The target is a GyrI-like domain-containing protein from Planctomycetota: MQLRRLSPLVPTFALALCACHASTEASSGPGSNLPSTFVADLPVALAPFDDVKVDWKQRIDQPYVFIEERGSYTGIGRVLERVFAAASEQGLTPNGAPFALYYDDPGKVAPERLRMRACLPVGSPVTTRGDLQYGVLESTTVAYAFVGGAYPEVPRAYPALFKFLARLDWVENGPIREIYLVNPADVTDWSQLVTEVQVPATQAR

The starting design is a 68-residue minibinder: MPLFYFSITESQLKRMAEDILEERRQGYSLRELRFSIRTLADLVELFEESDGDGRVEVSFPSFDRRRR

Backbone model:
């Protein structure tokens, strides 16, 4: 089955299925005003991650505030705690789920030099103080998947995303995005957590 | 703000290692596995530092504005 993210717009309403597919893209990801109940448009992958469903979609620009830190990516939880504290202290209210950005290839960069950002989406430009900074993620194509379970298990789903890129002859085009869609305070078991992973990508030349 | 954390056992680390080796045998490249490999290495280090009952600490604030 051919994916209907072909541009144009052609859109005749005779292809409502294509329009539906495009509209689900707009309802998720960084910067969507996602309520505590979200709608995943792919099956949520669960351990042992034998069957991770991957697709691609377009993402629009996403304003956000962040703290950047260097170190092992397993430390992202501490950086998230810092960005929430800084945003709260400055009276900033996020308009969606928190997310992480992972800039560097852990196979090529020593752990102490890995760059990560802990991020909170915002609706418009904001003035920030101290360690808190403002940025915009530029629009891009992403490969994406939904991953269920405890956060240390999320990277077990990454190989399927990279294999998907390789099959399409696509290359990574930006930091990996992890979007934490379920508030940990709302679950009774870690298997109920859901993380969306997005890998920005473009065609190889 | 409540902190949430996970305990990582030696048996879980062994399972992660076995899964990586199986994926390699199935034809995943080392490039495709780079995050899985790095995550395993980092968790092993944390496990060794914790004397065998390690925890990965993840903290998230509540999104729910209706709660104080």

The site has two largely hydrophobic regions. The binder's second helix lies against target Tyr73, Pro106, Tyr158, Phe162 and Ile176, with salt bridges to Asp105, Glu172 and Lys163 nearby. The binder's two strands cover target Leu80, Tyr151, Pro152, Tyr180 and Trp190, while its first helix reaches Arg156.

Every structure here, and every gain, loss or lack of change, is a computational estimate rather than a measurement. Each trial modifies the best design so far, called the reference.

Trial 1 changes binder arginine 34 to lysine. From the second helix, the arginine forms salt bridges with target Asp105 and Glu172 and rests against Pro106 and Phe162. The modelled interface deteriorates sharply. Lysine keeps both bridges but loses Pro106, the binder shifts, and the salt bridges of binder Arg31 and Glu32 disappear. Positive charge alone seems insufficient: arginine's longer reach and broad guanidinium group may hold the helix in place.

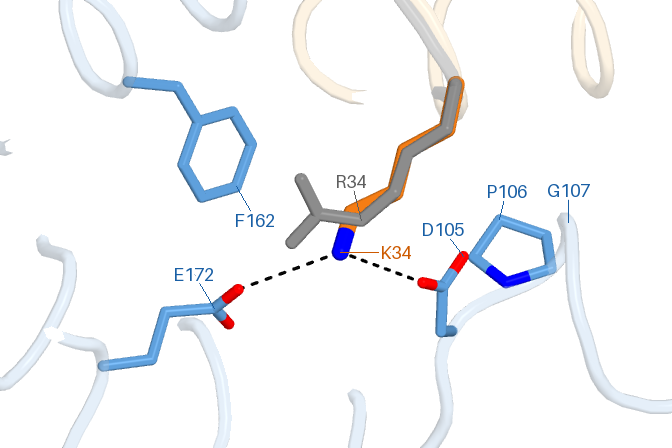
Arginine 34 (gray) to lysine (orange), with target Asp105, Pro106, Phe162 and Glu172 in blue. Each close-up shows one of several predicted models, with close polar atoms joined by dashes; the text goes by what most predictions agree on, which may be fewer bonds.

Trial 2 combines glutamate 23 to leucine with phenylalanine 60 to methionine. Glu23, in the first helix, grazes target Arg156 and Pro159; Phe60, in the second strand, contacts Leu80, Tyr151 and Tyr180. The score is essentially unchanged, and the reference stays. Leu23 meets Pro159 and Met60 keeps the ring's partners, suggesting that a flexible hydrophobic side chain can also serve at position 60.

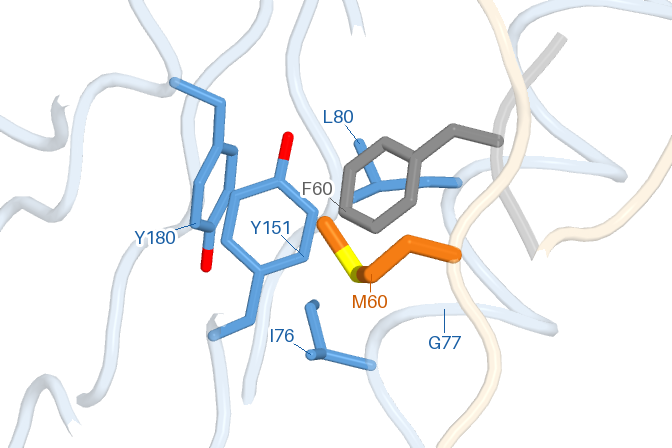
Phenylalanine 60 to methionine near target Leu80, Tyr151 and Tyr180, with the old binder overlaid on the new pose.

Trial 3 changes serine 59 to valine in the second strand, where the serine only brushes target Gly77. The variant is superior by the score and becomes the reference. Val59 lies against target Arg78, and binder Phe63 gains contact with Tyr151, although binder Arg15 now approaches the like-charged Arg156. Valine favors strands and may suit the aliphatic part of Arg78.

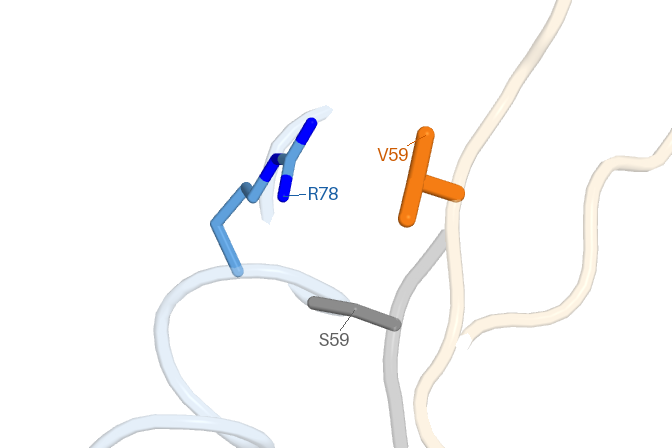
Serine 59 to valine beside target Arg78, with the old binder overlaid on the new pose.

Trial 4 pairs tyrosine 5 to phenylalanine with tyrosine 28 to glutamate. Tyr5, in the first strand, scarcely reaches target Trp190, whereas the loop residue Tyr28 lies on Pro159 and Lys163. The pair is far inferior by the score and is dropped. The binder cannot be placed reliably, so its new contacts are unknown. Losing the Tyr28 ring is a plausible cause, but the substitutions are not separated.

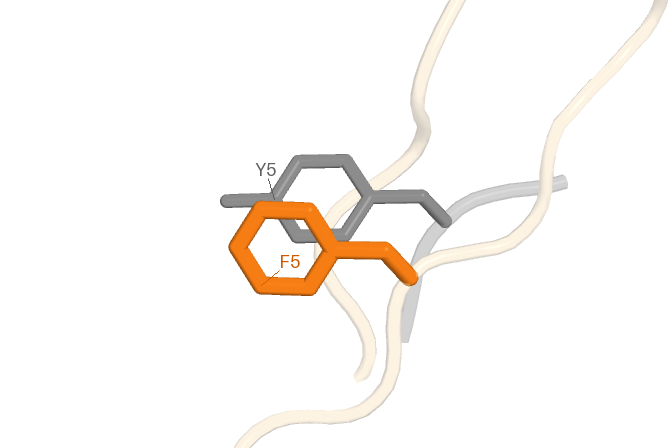
Tyrosine 5 to phenylalanine, with no target residue near enough to draw.

Trial 5 changes glutamine 12 to phenylalanine and serine 62 to leucine. Both original residues make marginal contacts: Gln12, in the first helix, with target Glu153, and Ser62, in a loop, with Phe84, Asn183 and Ala185. Binding is predicted to weaken greatly, and neither substitution is kept. Phe12 meets Pro152 and Glu153, and Leu62 meets Ala185, but the binder moves. Its Leu3 loses target Glu81, and its Phe6 loses Tyr151 and Leu193. New packing at the edges apparently comes at the expense of the first strand.

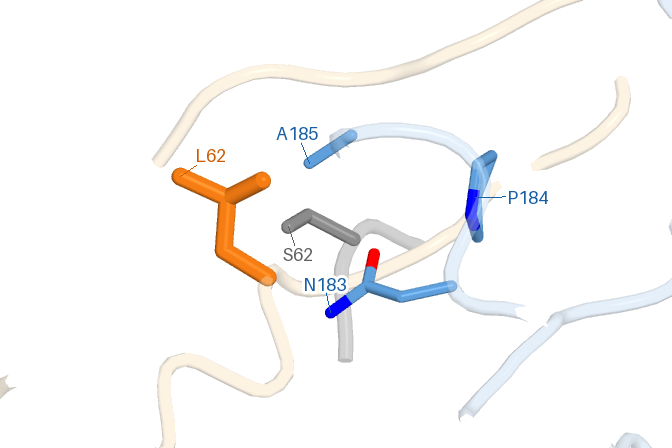
Serine 62 to leucine, with target Asn183, Pro184 and Ala185.

Trial 6 makes two substitutions in the second helix, leucine 43 to tyrosine and leucine 46 to glutamine. Leu43 rests on target Thr74, which Leu46 just reaches. The modelled interface improves, and both join Val59 in the reference. Tyr43 spans Thr74 and Pro152, while Gln46 hydrogen-bonds to Thr74. Elsewhere, binder Glu23 gains a salt bridge to target Arg156 and binder Arg15 is no longer near that charge, though Ser36 loses its hydrogen bond to the target backbone. A broader ring and a polar partner for threonine could both help; their shares are unknown.

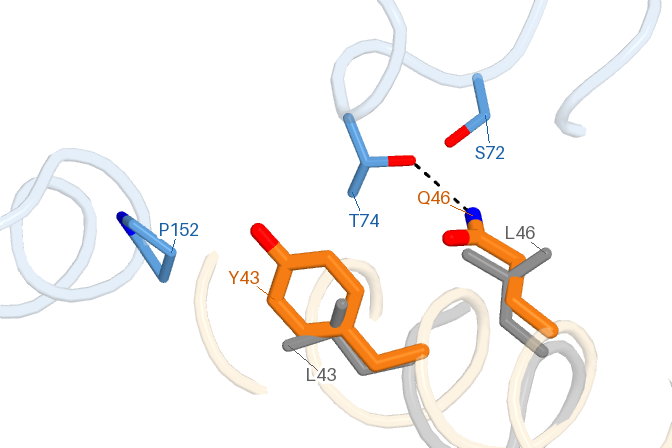
Leucine 43 to tyrosine and leucine 46 to glutamine, with target Ser72, Thr74 and Pro152.

Trial 7 changes phenylalanine 4 to tyrosine in the first strand, where the ring contacts target Pro184, Ala185 and Trp190. Predicted binding holds steady, so the reference stands. Tyrosine has the same partners, and its hydroxyl appears to add little.

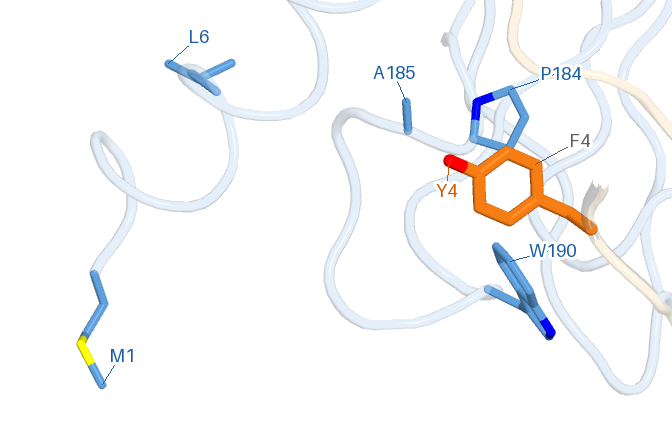
Phenylalanine 4 to tyrosine, with target residues including Pro184, Ala185 and Trp190.

Trial 8 alters the second strand with glutamate 57 to arginine and proline 61 to aspartate. Glu57 has no lasting target contact, while Pro61 sits against Leu80 and Glu81. By the score the variant is far inferior, and it is discarded. Arg57 also finds no steady partner, but Asp61 lies near target Glu81, and the binder shifts, losing some first-strand contacts. Repulsion between the acids and loss of proline packing are likely causes, though Arg57 may contribute.

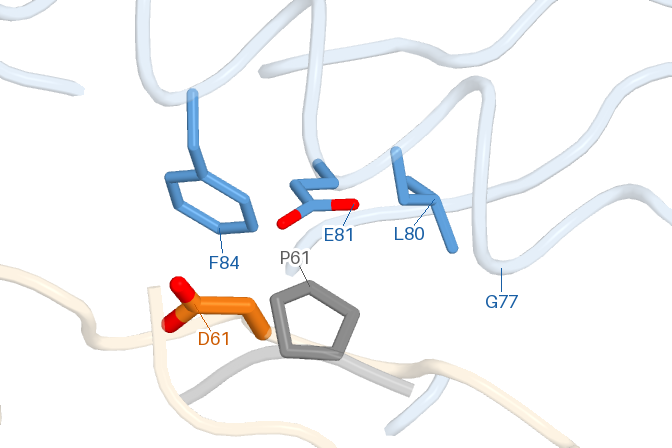
Proline 61 to aspartate, with target Gly77, Leu80, Glu81 and Phe84.

Trial 9 changes phenylalanine 60 to tryptophan. In the current reference, this ring touches target Ile76, Gly77, Leu80, Tyr151 and Tyr180. The two designs score about equally, and phenylalanine stays. Tryptophan touches the same residues, so the pocket seems to accept extra bulk without rewarding it.

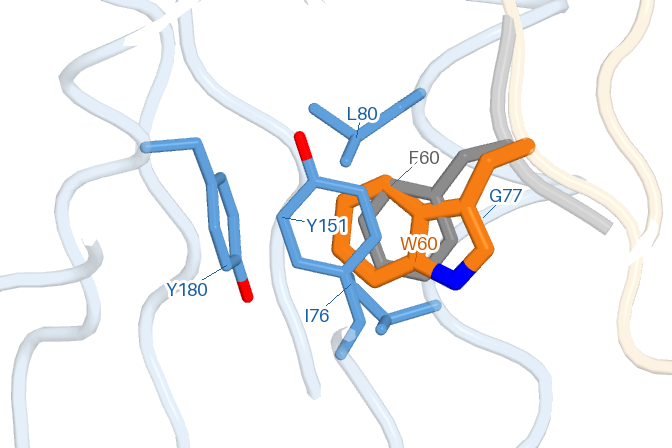
Phenylalanine 60 to tryptophan, with target Ile76, Gly77, Leu80, Tyr151 and Tyr180.

Trial 10 changes phenylalanine 35 to tryptophan. This second-helix residue nestles among target Tyr73, Pro106, Tyr158, Phe162 and Ile176. The modelled interface is about as good as before, and the reference is retained. Tryptophan keeps those partners and adds Tyr102, suggesting that phenylalanine already supplies most of the useful packing.

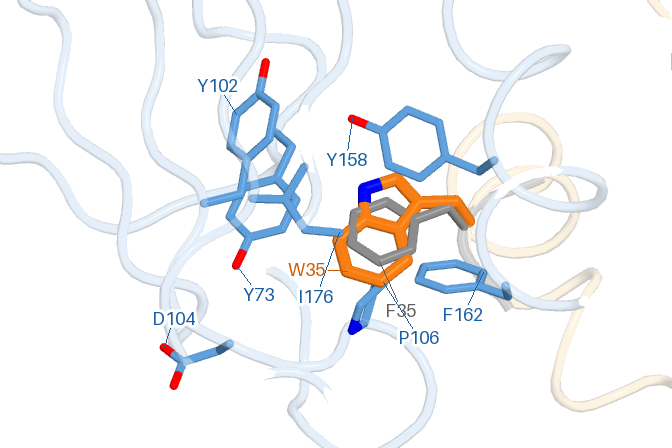
Phenylalanine 35 to tryptophan, with target Tyr73, Tyr102, Pro106, Tyr158, Phe162 and Ile176.

Trial 11 changes phenylalanine 35 to alanine, in that same aromatic-rich pocket. The substitution is predicted to weaken binding severely and is rejected. No dependable binding arrangement emerges. A methyl group presumably cannot fill the space that either aromatic side chain occupies, which points to position 35 as an anchor.

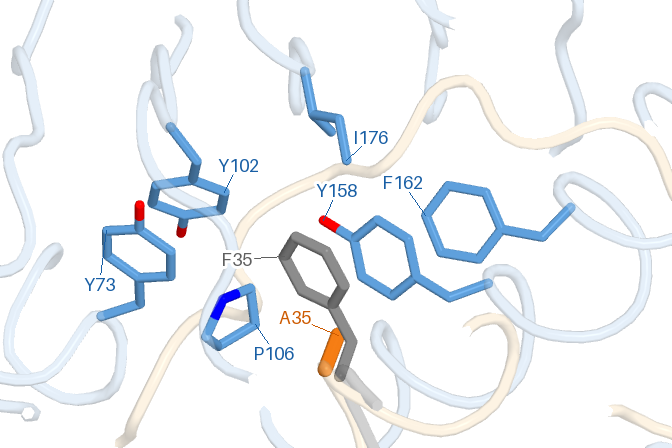
Phenylalanine 35 to alanine near target Tyr73, Tyr158 and Phe162, with the variant overlaid on the earlier pose.

Trial 12 changes phenylalanine 60 to glycine, where the ring contacts the pocket around target Leu80, Tyr151 and Tyr180. The result is inferior by the score and is not carried forward. Gly60 makes no persistent contact, and its neighbors Val58 and Pro61 lose target Pro152 and Glu81, respectively. Since methionine and tryptophan are tolerated, hydrophobic bulk is probably what matters; glycine may also loosen the strand.

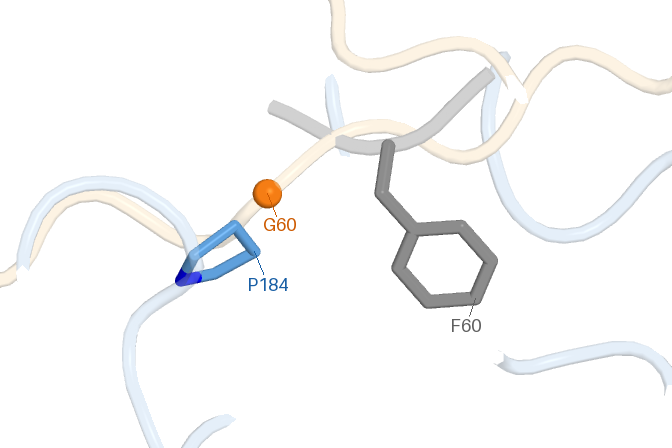
Phenylalanine 60 to glycine, with target Pro184 drawn and the old binder overlaid on the new pose.

Trial 13 combines glutamate 32 to alanine with leucine 33 to glutamine in the second helix. Glu32 lies against target Phe162 and Lys163, forming a salt bridge with the latter, and Leu33 contacts Pro159. The modelled interface deteriorates greatly, leaving the reference in place. The prediction no longer settles on a trustworthy pose. Removing the charge pair, making a hydrophobic contact polar, or both could be responsible.

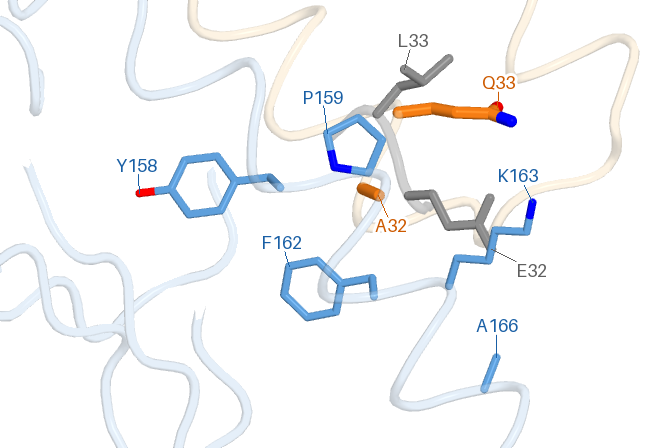
Glutamate 32 to alanine and leucine 33 to glutamine, with target residues including Pro159, Phe162 and Lys163.

Trial 14 changes tyrosine 5 to aspartate, at a position that only skims target Trp190. Predicted binding is much the same, and tyrosine is kept. Aspartate makes equally little contact. Tolerance of so large a chemical change suggests, without proving it, that position 28 drives the loss in trial 4.

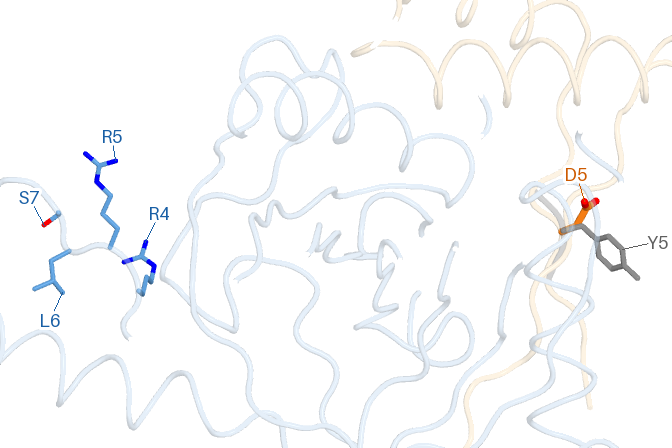
Tyrosine 5 to aspartate, with target Arg4, Arg5, Leu6 and Ser7.

Trial 15 changes serine 62 to glutamate in the loop that lightly touches target Phe84, Asn183 and Ala185. The effect on the score is neutral, so serine remains. Glu62 rests on Ala185, as Leu62 does in trial 5. That contact seems to matter little, and the earlier loss could still stem from either Phe12 or Leu62.

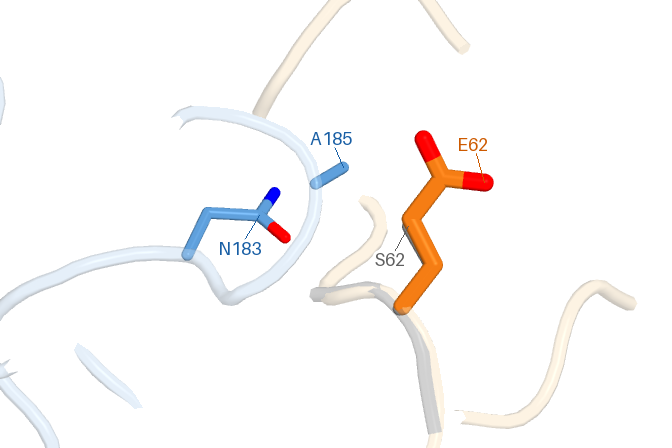
Serine 62 to glutamate, with target Asn183 and Ala185.

The best design overall is the reference from trial 6, carrying serine 59 to valine, leucine 43 to tyrosine and leucine 46 to glutamine. It is far superior to the start by the score, and its interface is predicted with confidence.

Its sequence is: MPLFYFSITESQLKRMAEDILEERRQGYSLRELRFSIRTLADYVEQFEESDGDGRVEVVFPSFDRRRR

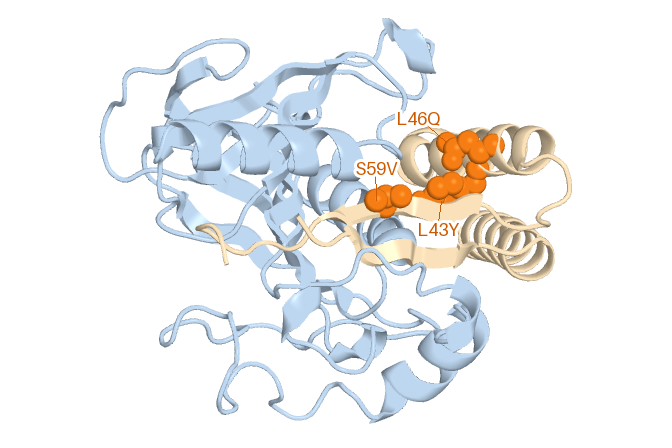
The final complex, with the target pale blue, the binder pale orange and the side chains that differ from the start as orange spheres.

The predictions favor a binder that fills both hydrophobic pockets: an aromatic residue at position 35 against target Tyr73, Tyr158 and Phe162, and a sizeable hydrophobic residue at 60 against Leu80, Tyr151 and Tyr180. Phenylalanine suffices at both. Binder Phe4, Phe6 and Phe63 extend the modelled packing, though only position 4 is varied.

Around these anchors, the predictions prefer arginine to lysine at 34, facing target Asp105 and Glu172, and valine to serine at 59, against Arg78. They also favor Tyr43 together with Gln46 beside target Thr74. Paired substitutions argue, less directly, for keeping binder Tyr28, Glu32, Leu33 and Pro61. The changes to avoid are emptying either pocket and, more tentatively, placing an acid beside target Glu81 or adding peripheral bulk that displaces the first strand.